# Reading a nanobody interface with a Shewanella DUF2057 protein

The target is a DUF2057 family protein from Shewanella, or possibly one domain of it. The site combines short stretches of strand with neighbouring loops, offering a mix of hydrophobic, polar and charged side chains.

Target sequence: MKAQHIVLYSILLLMASQVQGASLSVGDNLKIESINGQRVNAQEVELKEGIHMVALKFSDFYVINAEDSGWVRSEPLFTRVQIEQGEAVMLQTHPLHSEEEAQEFLEDPVVNLVSNKRADGRQMLMNQSQIVTHLLQGK

The binder is a nanobody, a single antibody domain with three binding loops, CDR1 to CDR3, on a supporting framework.

Starting nanobody: EVQLVESGGGQVETGGSLRLSCQASGSLFNLNWVAWFRQRPGKEREFVATILIKTNATTYGSSVKGRFTISRDNAKSTVYLQMNSLKPEDTAVYYCYAVNRKRYSWGQGTQVTVSS

Computed backbone of the complex, before any changes:
């Protein structure tokens, strides 16, 4: 490997380290499926400040009974997230200790929006039917 | 769950200094960020300072920038808020706030009173 290639890699690493912005992440039982219609399938994404339409999926593993256990998974859940410049935001469920609690959560899913720059707040998630209805009402 | 215990609050005269401590129940390296918020009488909680654990990057609220410093001691699992040049407007309950990928936690708060 020639010396000029080593210098070029060093320059590229420095330039890449200047790509800074806001970030959105989710707790371990969530996954970011898409941002503004673009598929990402990640636990964390870098974003510009502003309002983003986020689609999430819930997935977690529960013991159902002494002889059975399994995954509880959701369809896509949607919410709008406003992110400030340089802010780290995470969406988290409250603690869910059983399949029953997870199913109850999915009936009316509300997560906590936690931030490194703002106090935490409630964030409603909407299924596809709910988001369509919400948009038709101009919201 | 992460437990947070604040200490170091008290009464101090205008122009004085205090250092608040926030001890976490586990390693700081398990956290995404630790922040200080405060609640002044009759006001909503407001952001004071934050430290991102992975990068050690710090950010401050505009009213405290230049006077307050957030820092940490990983060996003691403790985050500090050094408050200098205190003003009566800094009188508040100060809260430690920590986030990991499963939970967030608030401390119990510590009272800071700055007298004229």
């Amino acid at each position: 490997m020639k010396a000029q290639h080593i210098v070029l890699y060093s320059i590229l690493l420095l330039m890449a380290s200047q790509v800074q912005g806001a970030s959105l992440s989710v707790g371990d039982n969530l996954k970011i499926e898409s941002i503004n219609g673009q598929r990402v399938n990640a636990q964390e994404v870098e974003l510009k400040e502003g309002i983003h339409m986020v689609a999430l999926k819930f997935s977690d593993f529960y013991v159902i009974n002494a002889e059975d256990s399994g995954w509880v998974r959701s369809e896509p859940l949607f919410t709008r997230v406003q992110i400030e410049q340089g802010e780290a935001v995470m969406l988290q469920t409250h603690p869910l200790h059983s399949e029953e609690e997870a199913q109850e959560f999915l009936e009316d899913p509300v997560v906590n929006l936690v931030s490194n720059k703002r106090a935490d707040g409630r964030q409603m998630l909407m299924n596809q039917s709910q988001i369509v209805t919400h948009l038709l009402q101009g919201k | 769950e992460v437990q947070l215990v604040e200490s170091g609050g008290g009464q101090v005269e205008t122009g004085g200094s205090l250092r608040l401590s926030c001890q976490a129940s586990g390693s700081l390296f398990n956290l995404n960020w630790v922040a200080w918020f405060r609640q002044r009488p009759g006001k909503e909680r407001e952001f004071v300072a934050t430290i991102l654990i992975k990068t050690n990057a710090t950010t401050y609220g505009s009213s405290v920038k230049g006077r307050f410093t957030i820092s940490r001691d990983n060996a003691k699992s403790t985050v500090y808020l050094q408050m200098n040049s205190l003003k009566p407007e800094d009188t508040a309950v100060y809260y430690c706030y920590a986030v990991n990928r499963k939970r967030y936690s608030w401390g119990q708060g510590t009272q800071v009173t700055v007298s004229s």

Residues are numbered sequentially along each chain, not by an antibody convention, and mutations are always in the binder. All structures and changes in binding here are computed predictions, unconfirmed by measurement. Each candidate is built from the best design so far and compared with it.

## 1. Positions 35, 100 and 104

The first candidate has tyrosine in place of Ala35, glycine in place of Asn100 and histidine in place of Tyr104. Ala35, in CDR1, grazes the target's Asn116. In CDR3, Asn100 hydrogen-bonds through its backbone to the target's Gln92, while Tyr104 rests against the target's Asn112, Val114 and Asp120 and hydrogen-bonds to that aspartate. Do these mutations disrupt association with the target?

Result: Yes, predicted association is disrupted. No reliable binding pose emerges. Crowding at 35, a looser backbone at 100 or a smaller ring at 104 could each contribute.

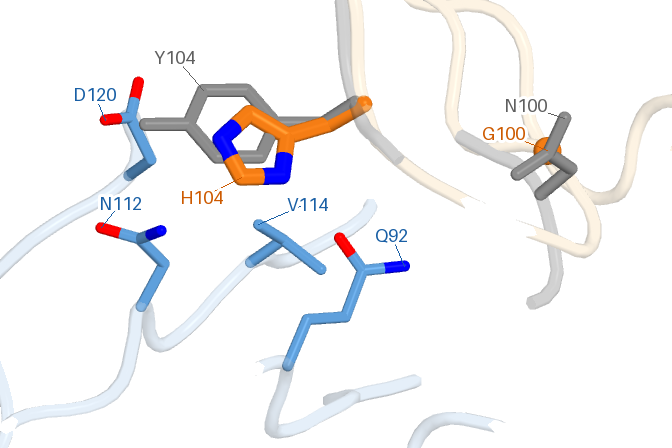
Histidine at 104 and glycine at 100, laid onto the earlier pose near the target's Gln92, Asn112, Val114 and Asp120, with old side chains gray, new ones orange and target residues blue. Throughout, dashed lines are the polar contacts of just the one model drawn; a bond that most other predictions lack is treated as absent in the text.

## 2. Position 52

Now take alanine in place of Leu52, a CDR2 residue lying against the target's Asn116. Is binding worse or better?

Result: Worse, by prediction. The binder has no dependable placement, perhaps because a methyl group cannot cover the surface that leucine does.

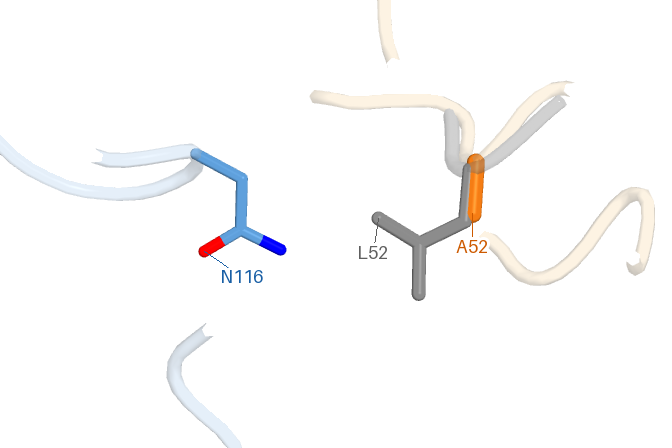
Alanine in place of Leu52, laid onto the earlier pose beside the target's Asn116.

## 3. Position 100

This candidate has only glycine in place of Asn100, whose backbone bonds to the target's Gln92. Does that weaken the interaction?

Result: Yes, the modelled interaction weakens, and the pose is uncertain. Glycine could make the same backbone bond, so the contact alone does not explain this. Its flexibility may unsettle CDR3.

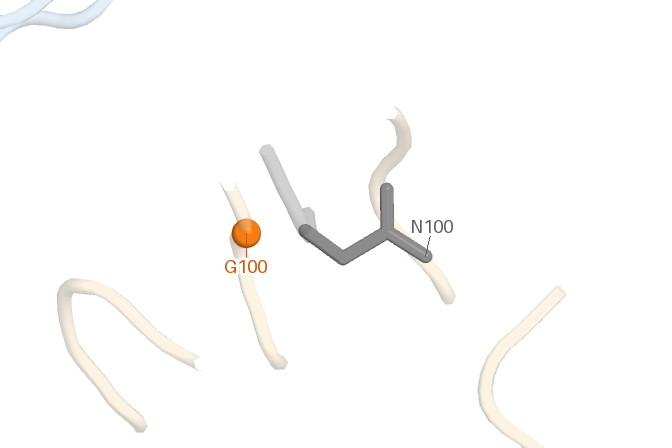
Glycine in place of Asn100, with no target residue close enough to be drawn.

## 4. Positions 102, 103 and 104

Here CDR3 has asparagine in place of Lys102, isoleucine in place of Arg103 and leucine in place of Tyr104. On the target, Lys102 brushes Asp28, Gln92 and Thr93, Arg103 leans on Pro95, and Tyr104 covers Asn112, Val114 and Asp120. Does this candidate bind more tightly than the best design so far?

Result: No, it is predicted to bind less tightly, with no convincing pose. Two positive charges and an aromatic ring disappear together, so the cause cannot be isolated.

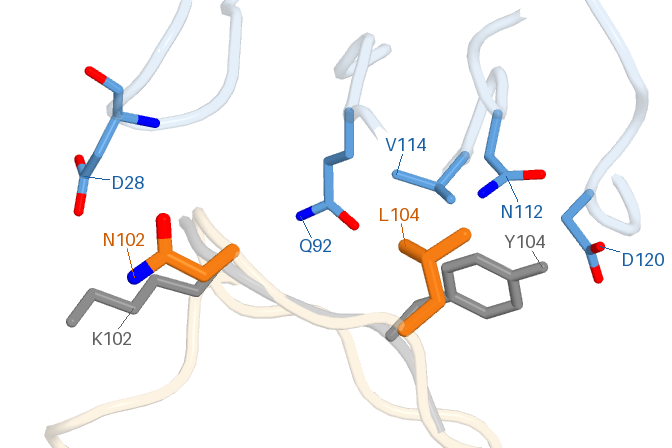
Leucine at 104 and asparagine at 102, laid onto the earlier pose near the target's Asp28, Gln92, Asn112, Val114 and Asp120.

## 5. Positions 50 and 101

Consider glutamine in place of Thr50 and tryptophan in place of Arg101. Thr50, in CDR2, touches the target's Asn116 and hydrogen-bonds to its backbone. Arg101, in CDR3, holds the target's Asp28 through a salt bridge and a bond between their backbones. Is association disrupted?

Result: Yes, computed association is disrupted, and the placement is unreliable. Tryptophan cannot form a salt bridge, and glutamine may be too long for threonine's spot. Either could be responsible.

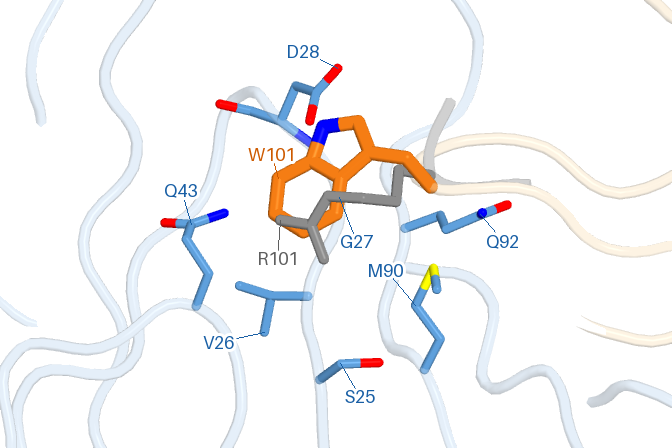
Tryptophan in place of Arg101, laid onto the earlier pose among the target's Val26, Asp28, Gln43, Met90 and Gln92.

## 6. Positions 100, 101 and 104

Next come proline in place of Asn100, lysine in place of Arg101 and leucine in place of Tyr104. The original residues engage the target's Gln92, Asp28 and the patch around Val114, respectively. Is binding worse or better?

Result: Predicted binding is worse, without a trustworthy pose. Proline restricts the backbone, lysine offers fewer hydrogen-bond donors and leucine lacks a flat ring, but their effects are not separable here.

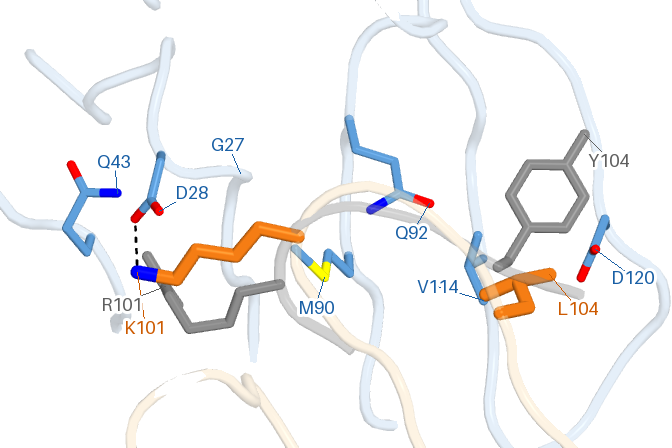
Lysine at 101 and leucine at 104, with the target's Asp28, Met90, Gln92, Val114 and Asp120.

## 7. Position 104

The single mutation is glutamine in place of Tyr104, which lies on the target's Asn112, Val114 and Asp120 and hydrogen-bonds to the aspartate. Does it weaken the interaction?

Result: Yes, the interaction is expected to weaken, and no clear pose is found. Glutamine can also donate a hydrogen bond, which suggests that this ability cannot substitute for the ring's broad surface.

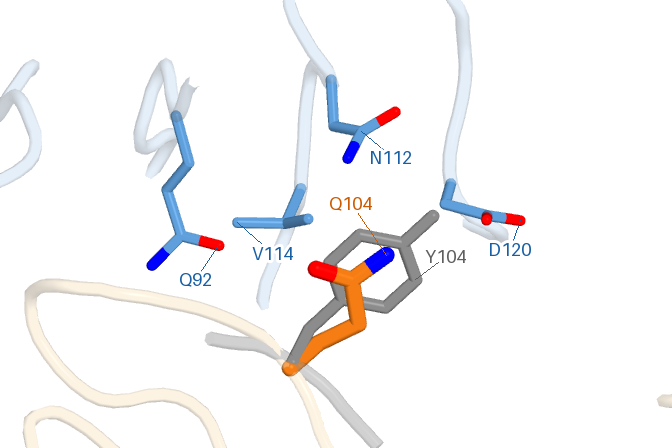
Glutamine in place of Tyr104, near the target's Asn112, Val114 and Asp120.

## 8. Position 104

With phenylalanine in place of Tyr104, the ring facing the target's Asn112, Val114 and Asp120 has no hydroxyl. Does this candidate bind more tightly than the best design so far?

Result: Yes, it is predicted to bind more tightly, and the mutation is carried forward. Phe104 keeps the same packing partners without the hydrogen bond, and the binder's framework residue Phe47 gains contact with the target's Asn116. The ring seems to matter more than the hydroxyl, whose bond may not repay the cost of shedding water in this setting.

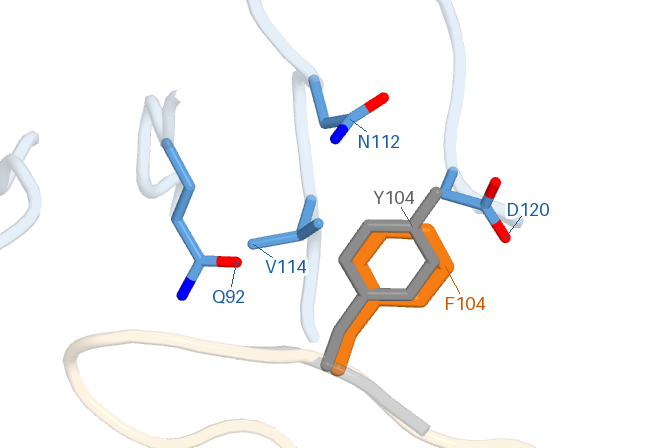
Phenylalanine in place of Tyr104, near the target's Asn112, Val114 and Asp120.

## 9. Position 33

Now take phenylalanine in place of Trp33. This CDR1 tryptophan spans the target's Ala88 to Met90 and Val114 to Asn116, and hydrogen-bonds to the Ser115 backbone. Does the mutation disrupt association?

Result: Yes, predicted association is severely disrupted, leaving no credible pose. Phenylalanine is smaller and lacks the indole nitrogen, so it probably cannot bridge both stretches and certainly cannot donate a side-chain hydrogen bond.

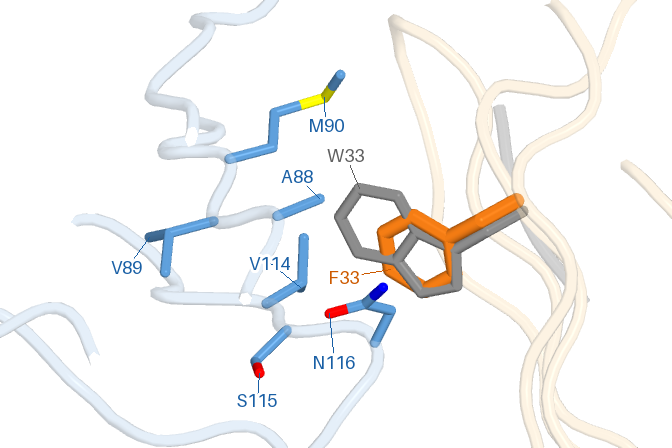
Phenylalanine in place of Trp33, beside the target's Ala88 to Met90 and Val114 to Asn116.

## 10. Position 101

This candidate has lysine in place of Arg101. In the best design so far, the arginine hydrogen-bonds to the target's Val26 backbone and meets Asp28 through packing, a salt bridge and a bond between backbones. Is binding worse or better?

Result: Worse, in the prediction. Lysine keeps the packing and backbone bond with Asp28 but loses the salt bridge and the Val26 bond. Positive charge alone seems insufficient, as arginine's longer, forked tip can reach several acceptors at once.

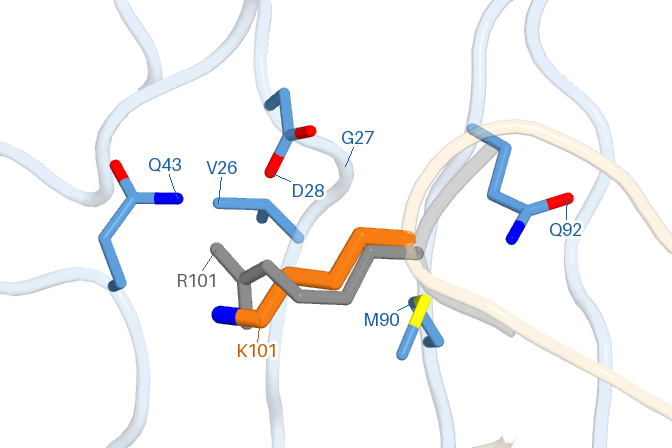
Lysine in place of Arg101, near the target's Val26, Asp28, Gln43 and Gln92.

## 11. Positions 59 and 103

Here we have glutamine in place of Thr59 and valine in place of Arg103. Thr59, in CDR2, now only skims the target's Lys117, while Arg103 rests on the target's Pro95. Do the mutations weaken the interaction?

Result: No, the modelled interaction tightens greatly, and both are carried forward. Gln59 touches the target's Gly86 and Lys117, hydrogen-bonding to the glycine's backbone and to the lysine. Val103 only grazes the target's Gln92 and Pro95, and the binder's Phe47 loses its Asn116 contact. Glutamine's reach may help, as may removing a flexible, charged arginine, but neither is tested alone.

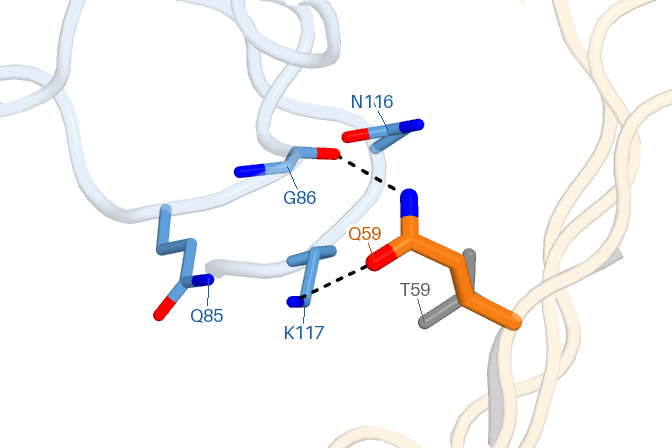
Glutamine in place of Thr59, with the target's Gln85, Gly86, Asn116 and Lys117.

## 12. Positions 35 and 104

Consider glycine in place of Ala35, which lightly touches the target's Asn116, and leucine in place of Phe104, which covers the target's Asn112, Val114 and Asp120. Does this candidate bind more tightly than the best design so far?

Result: No, it is predicted to bind far less tightly, and its pose is unresolved. Leucine is hydrophobic but not flat, which fits a preference for a ring at 104, though glycine could also destabilize the binder.

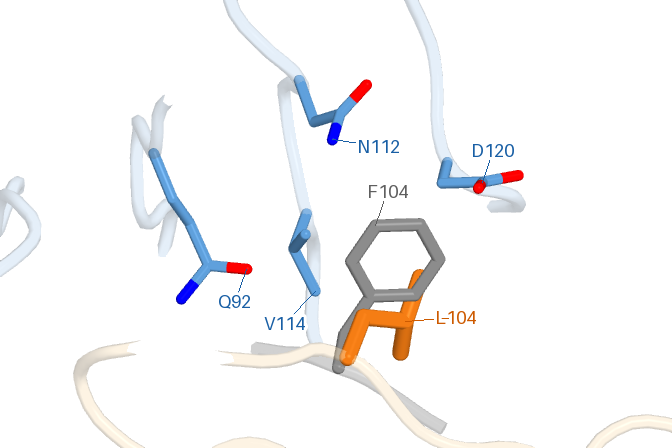
Leucine in place of Phe104, near the target's Asn112, Val114 and Asp120.

## 13. Positions 59, 99 and 104

This candidate has threonine in place of Gln59, alanine in place of Val99 and tyrosine in place of Phe104. Gln59 bonds to the target's Gly86 and Lys117, Val99 in CDR3 touches the target's Val114, and Phe104 lies on the patch around that valine. Is association disrupted?

Result: No, computed association is promoted, and all three mutations are carried forward. Ala99 meets the target's Met90, Tyr104 regains the Asp120 hydrogen bond, and Thr59 just brushes the target's Gln20 and Lys117. The binder's Ala57 now touches Gln20. Its Arg101 gives up the bond between backbones with Asp28, but gains packing on the target's Ser25 and a backbone bond to Gln92.

The smaller residue at 99 may let CDR3 settle differently, although no candidate isolates it. Neither Gln59 nor Phe104 appears essential.

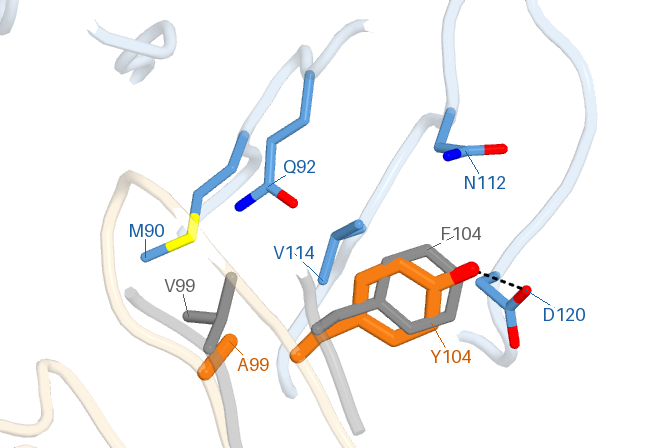
Tyrosine at 104 and alanine at 99, with the target's Met90, Gln92, Asn112, Val114 and Asp120.

## 14. Position 97

Now take valine in place of Tyr97, which sits at the base of CDR3 and hydrogen-bonds to the target's Asp120 backbone. Is binding worse or better?

Result: Predicted binding is much worse. Val97 makes no lasting target contact. The binder's Asn32 and Ala99 also lose the target's Met90, and Asn100 loses its Gln92 bond. Tyrosine may therefore help position the wider interface.

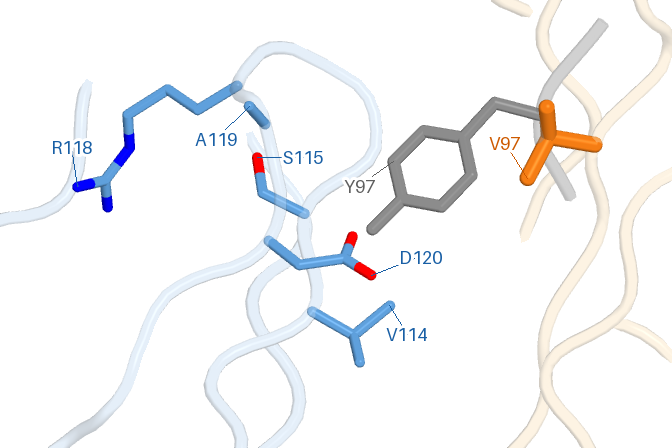
Valine in place of Tyr97, near the target's Val114, Arg118, Ala119 and Asp120.

## 15. Positions 97 and 100

Here we have arginine in place of Tyr97 and leucine in place of Asn100. The original residues bond to the target's Asp120 backbone and Gln92, respectively. Do the mutations weaken the interaction?

Result: Yes, the predicted interaction weakens greatly. Arg97 forms a salt bridge with Asp120, but Leu100 finds no stable partner. The binder's Ala35 gains the target's Asn116, and Lys102 reaches Met90 and the Val26 backbone. Meanwhile the binder's Asn32 and Ala99 lose Met90, and Trp33 loses Val114. The new contacts apparently cannot offset the disturbed packing, for which either mutation could be responsible.

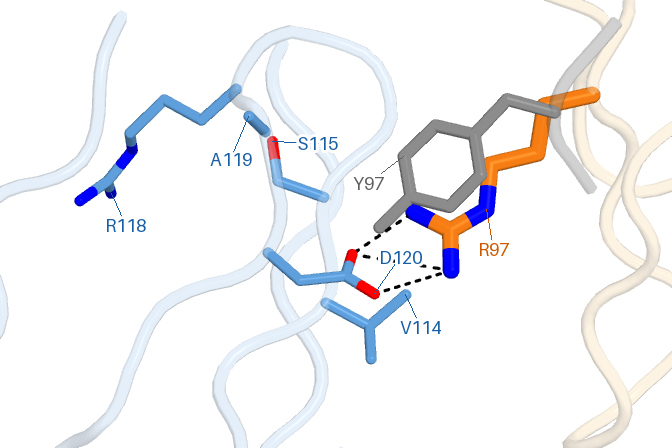
Arginine in place of Tyr97, near the target's Val114, Arg118, Ala119 and Asp120.

## What this target wants from a binder

The best design overall is candidate 13. It differs from the start only by alanine in place of Val99 and valine in place of Arg103, yet is predicted to bind far better, with a confidently modelled interface.

Final nanobody: EVQLVESGGGQVETGGSLRLSCQASGSLFNLNWVAWFRQRPGKEREFVATILIKTNATTYGSSVKGRFTISRDNAKSTVYLQMNSLKPEDTAVYYCYAANRKVYSWGQGTQVTVSS

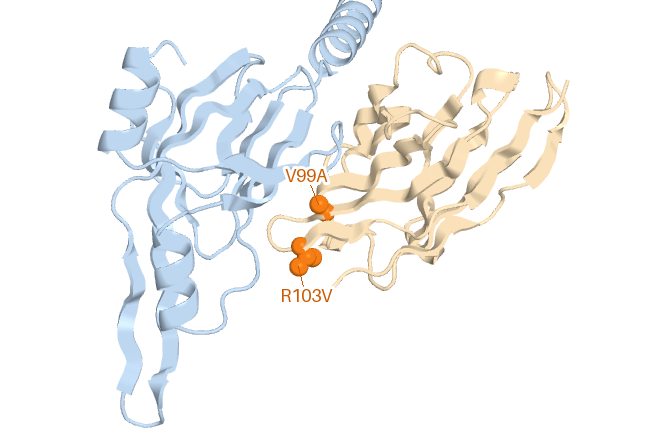
The whole final complex, with the target pale blue, the binder pale orange and side chains that differ from the start as orange spheres.

The predictions favor aromatic side chains around the target's Asn112 to Asp120. The binder's Trp33 covers Val114 to Asn116, Tyr97 reaches the Asp120 backbone, and position 104 takes phenylalanine or tyrosine, depending on context. The binder's Phe37, Phe47, Thr50 and Trp106 also line this stretch, though none is tested alone.

They also favor arginine at binder position 101, which in the final model forms salt bridges with the target's Asp28 and Glu44, while the binder's Lys102 also pairs with Asp28. Asn100 and Leu52 appear worth keeping. Alanine at 99, against the target's Met90, and valine at 103 are favored as a pair, with their separate contributions unknown.

The predictions discourage shrinking Trp33 or Leu52, removing the ring at 97 or 104, putting glycine at 100 and treating lysine as equivalent to Arg101. They suggest judging any new hydrogen bond or salt bridge by whether the surrounding packing survives.